The target is a cupin type-2 domain-containing protein from Magnetospirillum.

Target sequence: MWRGFDRGGTVTRVFNSAAHVWPDHQAPERSLIFQSTDSAVAAWILLPGQSIASHRHPGGQDTWVVLEGEAEYLMGNGESCILRRGDIAVATAGQIHGAHNHGQVPFLFISLVAPAQAGFELADD

Starting binder sequence: DREAHIAYLRKHIANAEEYLRITEEEGDPHLEYEYPDTGIIFHGREWAEQYLAELQEKLARVLAR

All the structures and binding outcomes described here were predicted by computation, and none was measured.

The first step, I40Y in the binder's second strand, left computed binding about where it was. The isoleucine had rested against target L32, and the tyrosine reached I33 as well, but the pose shifted. Binder E34 picked up a hydrogen bond to target T12, while binder I41 lost its backbone hydrogen bond with target Q35, so the gains may have been cancelled by losses. The starting binder remained the best design so far.

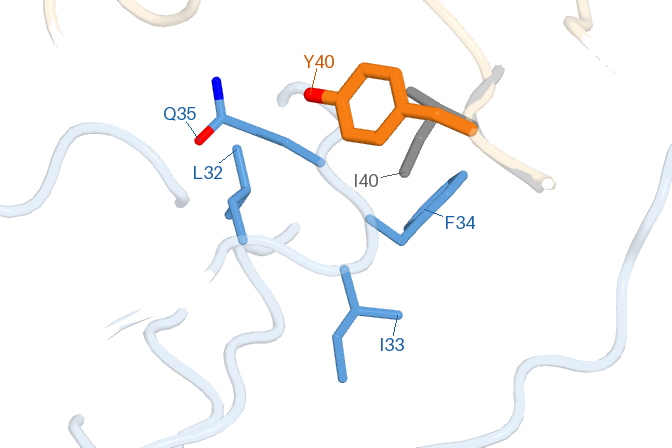
I40Y near target L32, I33, F34 and Q35, with the old binder laid onto the new pose, the old side chain gray, the new one orange and target residues blue. Throughout, dashed lines are the polar contacts of just the one model drawn; the text follows the consensus of the predictions, so the two can differ.

A4I, in the binder's first helix, ranked about level with the start and was not kept. Alanine already touched target W22, and the bulkier isoleucine found no further partner, while binder Y8 slipped away from target S31.

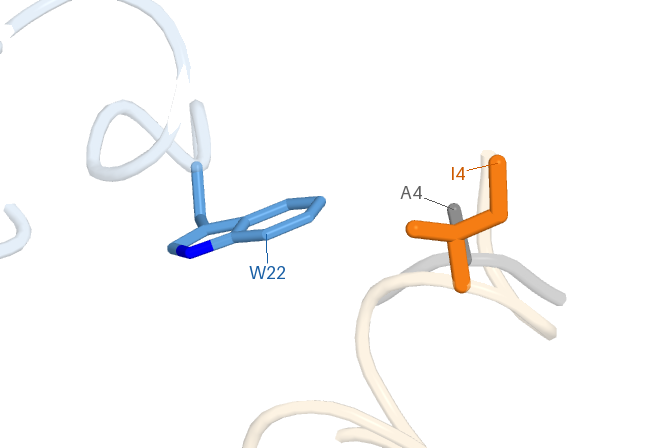
A4I beside target W22.

With H5F, the binder was expected to be neither stronger nor weaker. The histidine had leaned on target W22, and the phenylalanine spread over H20 and V21 too. Its neighbors rearranged, however: binder A4 and Y8 both left W22, and Y8 lost its hydrogen bond to target H20. The ring seems to have traded one set of contacts for another, and H5 stayed.

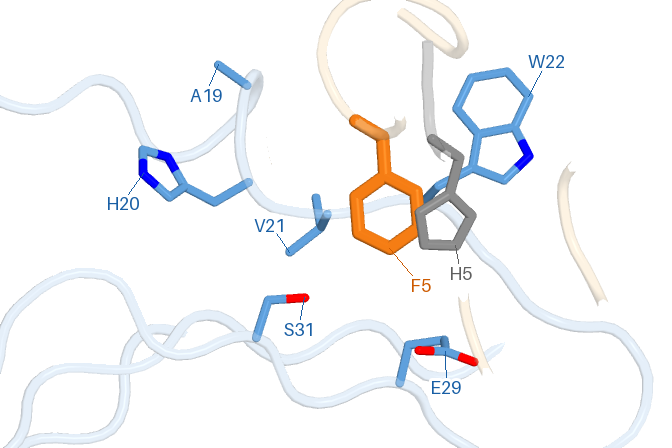
H5F among target A19, H20, V21, W22, E29 and S31.

A4K made no real difference in silico. Lysine lay against target W22 just as alanine had. With small, branched and charged side chains all faring alike, this position appeared tolerant, and the alanine was retained.

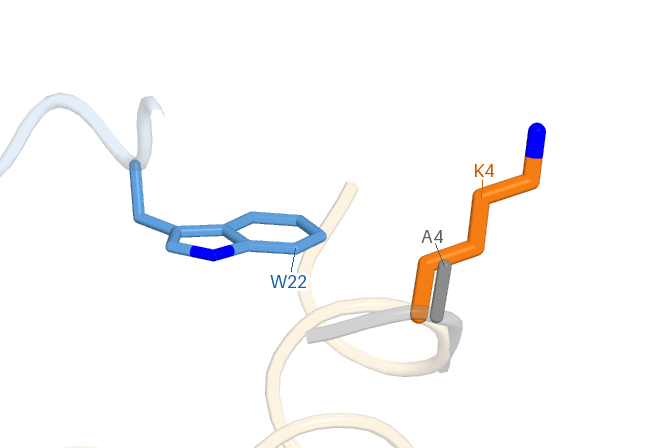
A4K next to target W22.

Computed binding held steady with I22L, farther along the first helix. Neither isomer kept up a contact with the target in this comparison, so the swap had little to act on and was dropped.

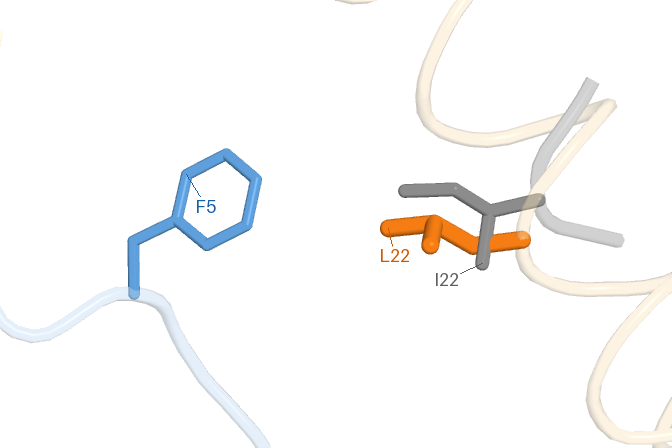
I22L with target F5.

The loop mutation E32L was predicted to bind much like the start. The glutamate had only grazed target W2, R3, G4 and T37, whereas the leucine formed a backbone-to-backbone hydrogen bond with R3. That bond did not involve the new side chain and brought no evident benefit, so E32 remained.

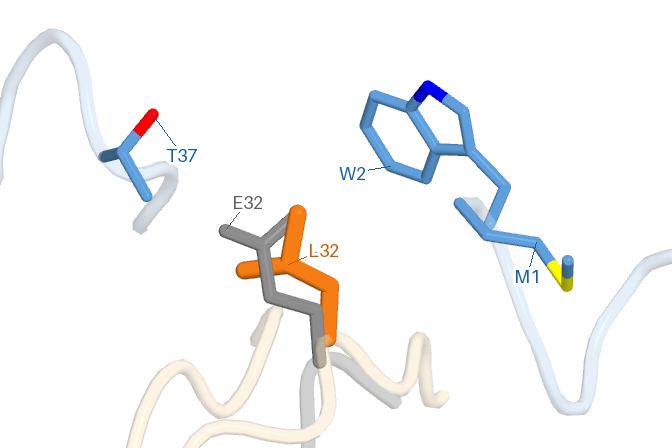
E32L near target M1, W2 and T37.

Y8H ranked alongside the starting binder and was set aside. The tyrosine had hydrogen-bonded to target H20 and touched W22 and S31; the shorter histidine kept only W22. Elsewhere, binder G39 and I41 gained hydrogen bonds to target Q35 through their backbones, which may have made up for the loss.

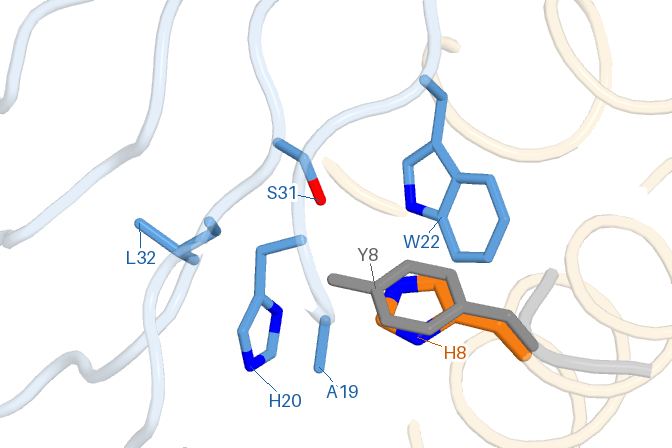
Y8H among target A19, H20, W22, S31 and L32.

In the second helix, Y51V had little effect on predicted binding. The tyrosine had covered part of target L32, which the valine no longer reached. Binder I40 and W47 also bore on that leucine, perhaps making the tyrosine dispensable, but it was left in place.

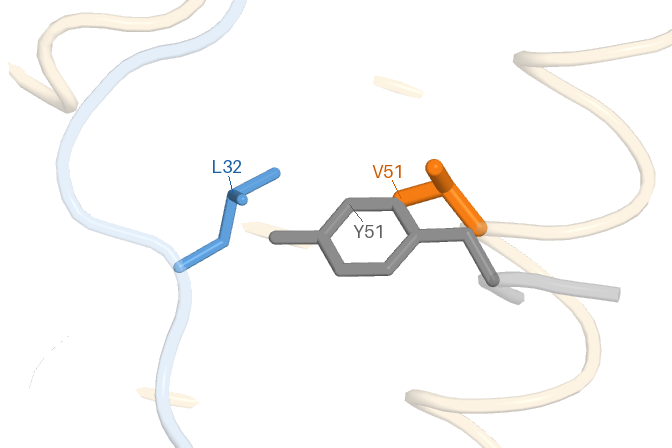
Y51V beside target L32.

E26Y, in the first helix, performed about the same as the start in silico. Neither the glutamate nor the aromatic ring engaged the target consistently, and the mutation was not carried forward.

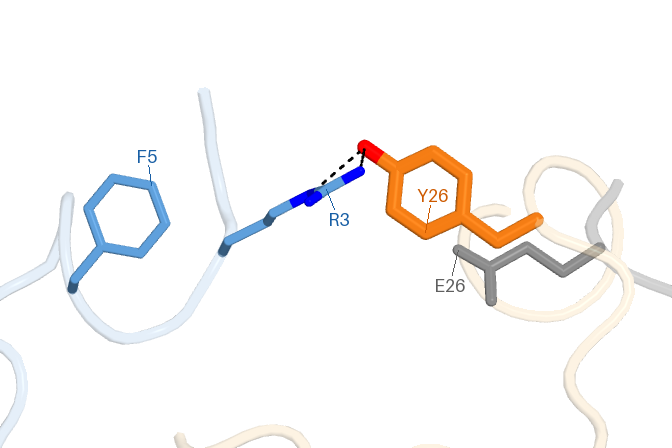
E26Y with target R3 and F5.

The next step, E34M in the binder's first strand, left the ranking essentially unchanged. Methionine lay against target W2 and V11, as the glutamate had. Replacing the charge with a hydrophobic chain of similar length apparently offered nothing by itself, and the glutamate stayed.

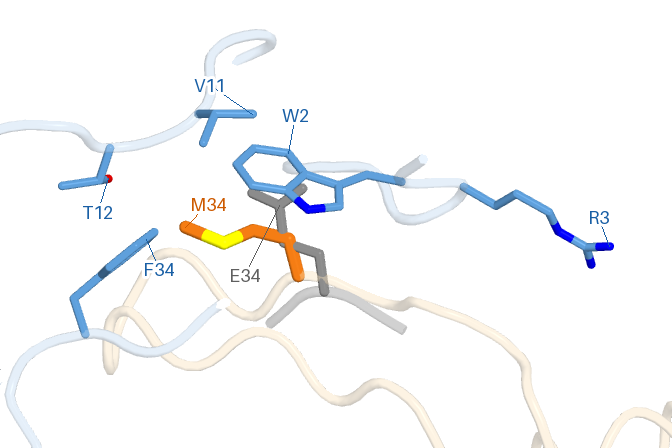
E34M near target W2, R3, V11, T12 and F34.

W47N was expected to bind about as well as the start. The tryptophan in the second helix had spanned target L32 and Q35, whereas asparagine hydrogen-bonded to Q35 and gave up L32. Binder Y8 also lost touch with target S31. The polar contact may have compensated for the missing ring, but the starting binder was still the best design so far.

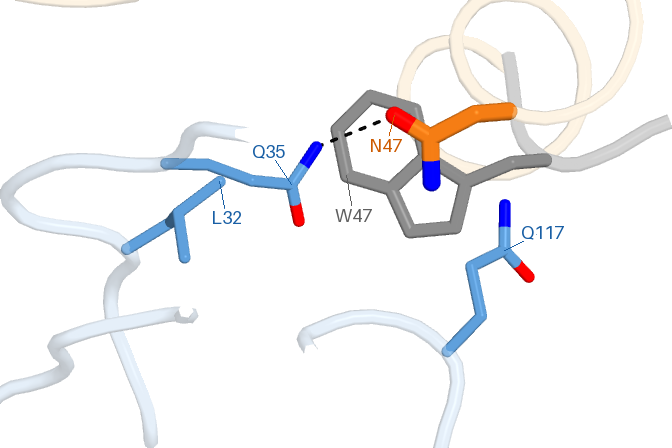
W47N with target L32, Q35 and Q117.

With H43F, in the loop after the second strand, computed binding went up. The histidine had touched target S36 and T37; phenylalanine kept both and extended to Q35, A116 and Q117. The adjoining strand also engaged target Q35 more closely, with new hydrogen bonds from the backbones of binder G39 and I41 and a contact from I40, although binder E34 lost target V11. A larger, nonpolar ring probably sat better against the alanine and the aliphatic parts of the glutamines, and may have steadied the strand pairing. This became the best design so far.

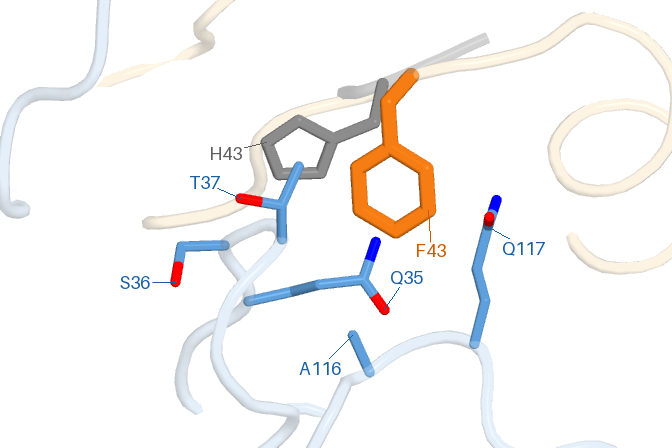
H43F among target Q35, S36, T37, A116 and Q117.

H5R, made on that design, was predicted to bind worse. The arginine kept the histidine's contact with target W22 and added a salt bridge to E29, while binder R65 formed another with target D24. Against that, binder A4 left target W22, Y8 left S31, and F43 left S36. Exposed salt bridges often yield little because water competes for the charges, and these may not have repaid the disturbed packing. The mutation was rejected.

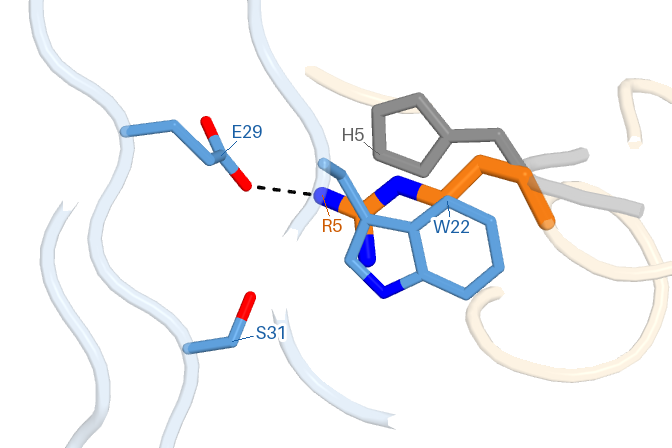
H5R near target W22, E29 and S31.

I41L, in the second strand, far outperformed the H43F design in silico. Both residues hydrogen-bonded to target Q35 through the backbone and touched S36, but leucine exchanged isoleucine's contact with W2 for one with T37. Binder P36 now met target V11 and formed a backbone-to-backbone hydrogen bond with T12, and binder Y33 settled against target F5. Some contacts went, including those of binder I40 with target F34 and Q35, and of binder F43 with S36. Moving the side-chain branch one carbon outward may have let the binder seat better along this stretch of the target, though the contacts alone hardly explain so large a gain. H43F/I41L became the best design so far.

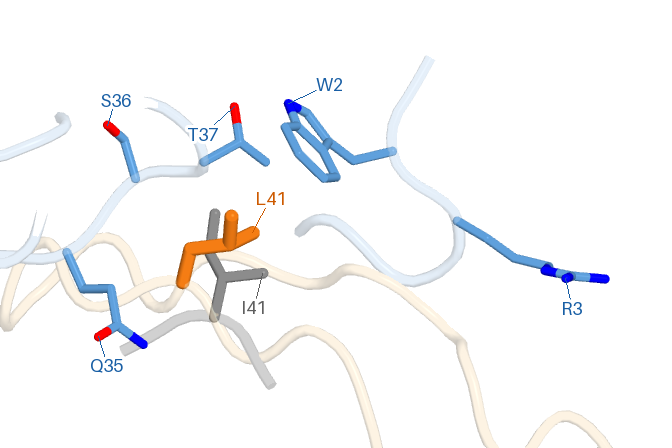
I41L with target W2, R3, Q35, S36 and T37.

R61K, in the second helix, ranked about even with H43F/I41L and was not adopted. Lysine preserved the salt bridge to target D24 but lacked the arginine's contact with Q26, suggesting that either positive side chain could serve.

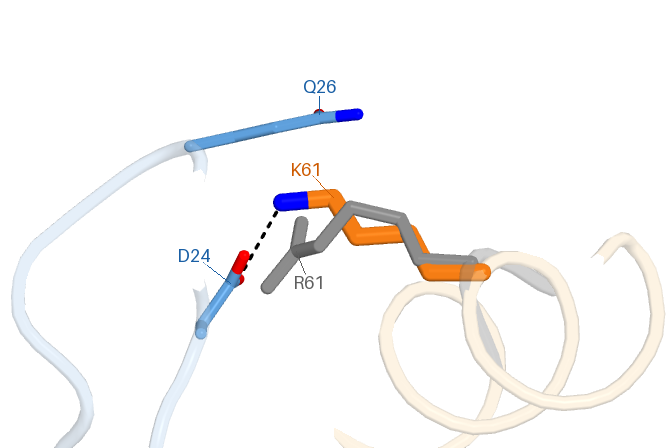
R61K beside target D24 and Q26.

Computed binding hardly moved with Y33W, in the first strand. The tyrosine had lain against target F5, whereas the tryptophan only brushed R3. Binder F43 gained contact with target S36 and T37, possibly offsetting this, and the tyrosine was kept.

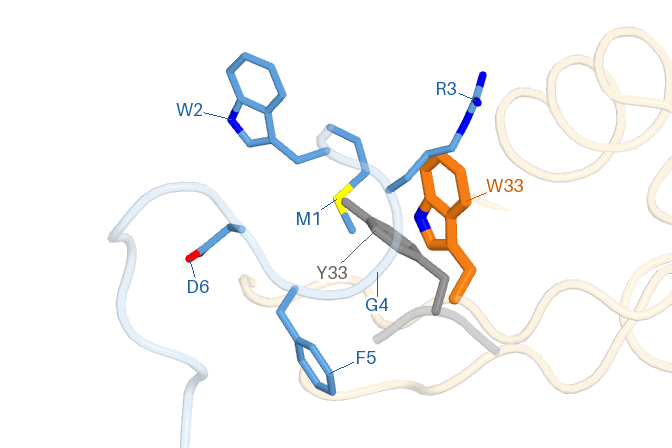
Y33W near target M1, W2, R3, G4, F5 and D6.

Y33N was also predicted to bind about as well as the best design so far. Asparagine made no lasting contact with the target, and binder F43 again moved against target S36 and T37. Since both a larger and a smaller residue gave up target F5 without penalty, that ring-to-ring contact did not seem essential. Y33 stayed nonetheless.

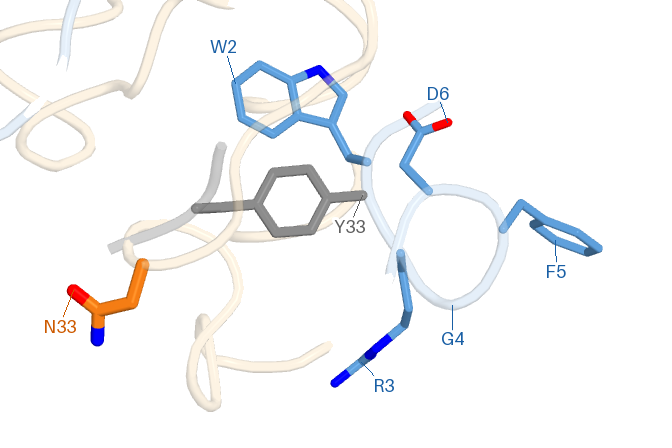
Y33N near target W2, R3, G4, F5 and D6.

E34Q ranked higher than H43F/I41L. In that design the glutamate had only skimmed target V11 and F34, whereas glutamine rested on V11 and hydrogen-bonded to the backbone of target Q35. An amide can donate a hydrogen bond to a backbone carbonyl, which a charged carboxylate cannot, and this is a plausible source of the gain. Binder E18, L41 and F43 also gained contacts with target F5, Q35 and T37, respectively, while binder P36 lost V11. The mutation was carried forward into the new best design so far.

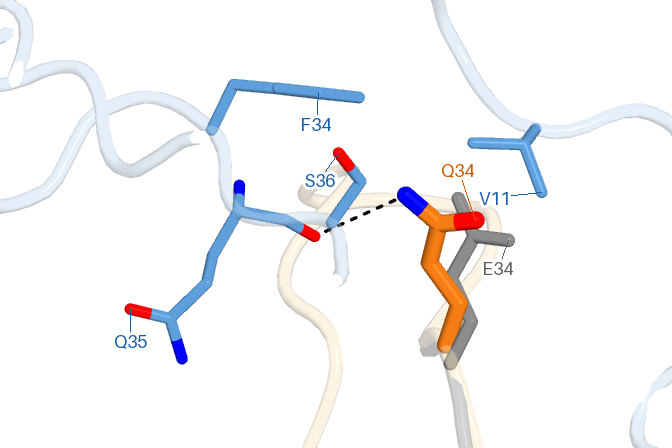
E34Q among target V11, F34, Q35 and S36.

Q34M underperformed the glutamine design in silico. Methionine touched target V11, F34 and S36, and binder P36 regained V11, but the side-chain hydrogen bond to the Q35 backbone was gone. Together with the earlier neutral E34M, this suggested that the amide's hydrogen bond mattered more than extra packing or simply removing the charge. The glutamine was retained.

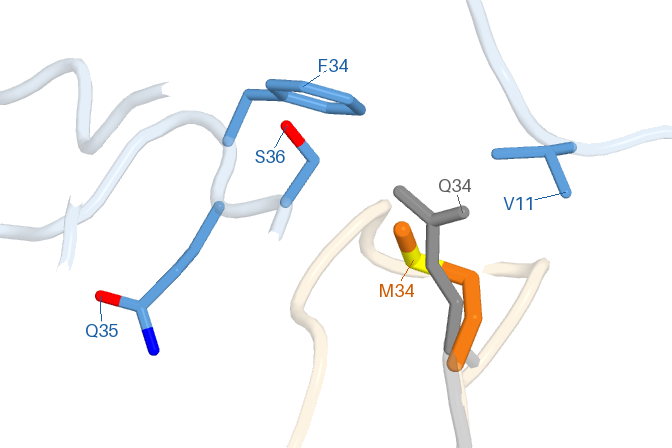
Q34M among target V11, F34, Q35 and S36.

The best design overall was E34Q/I41L/H43F, which had a confidently modelled interface and was predicted to bind far better than the start.

Final binder sequence: DREAHIAYLRKHIANAEEYLRITEEEGDPHLEYQYPDTGILFFGREWAEQYLAELQEKLARVLAR

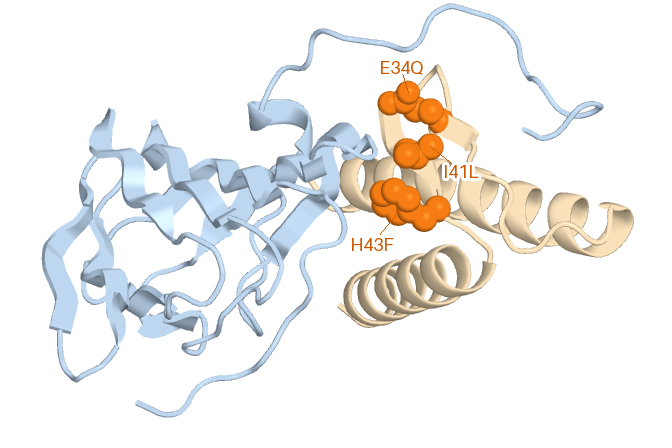
The whole final complex, with the target pale blue, the binder pale orange and the side chains that differ from the start as orange spheres.

For this target, the predictions favored a close fit around its Q35, S36 and T37, where all the retained mutations made contact. On the binder, they favored leucine over isoleucine at 41, phenylalanine over histidine at 43 to reach target A116 and Q117, and glutamine at 34 to hydrogen-bond to the Q35 backbone. Backbone hydrogen bonds from binder G39 and L41 to target Q35, and from binder P36 to target T12, held the modelled strands alongside the target.

Around that center, binder A4, H5 and Y8 covered target W22; I40, W47 and Y51 covered L32; and I22, L31, Y33 and Y35 lay against the target's N-terminal stretch. At the edges, binder E18, K58 and R61 formed salt bridges with target R7, E29 and D24, respectively. Single mutations at binder positions 4, 8, 22, 26, 32, 33, 40, 47, 51 and 61 were tolerated without improving computed binding, so added bulk or hydrophobicity alone was no route to a gain. The predictions argued against arginine at 5, despite its salt bridge, and against giving up the glutamine at 34 for a purely hydrophobic side chain.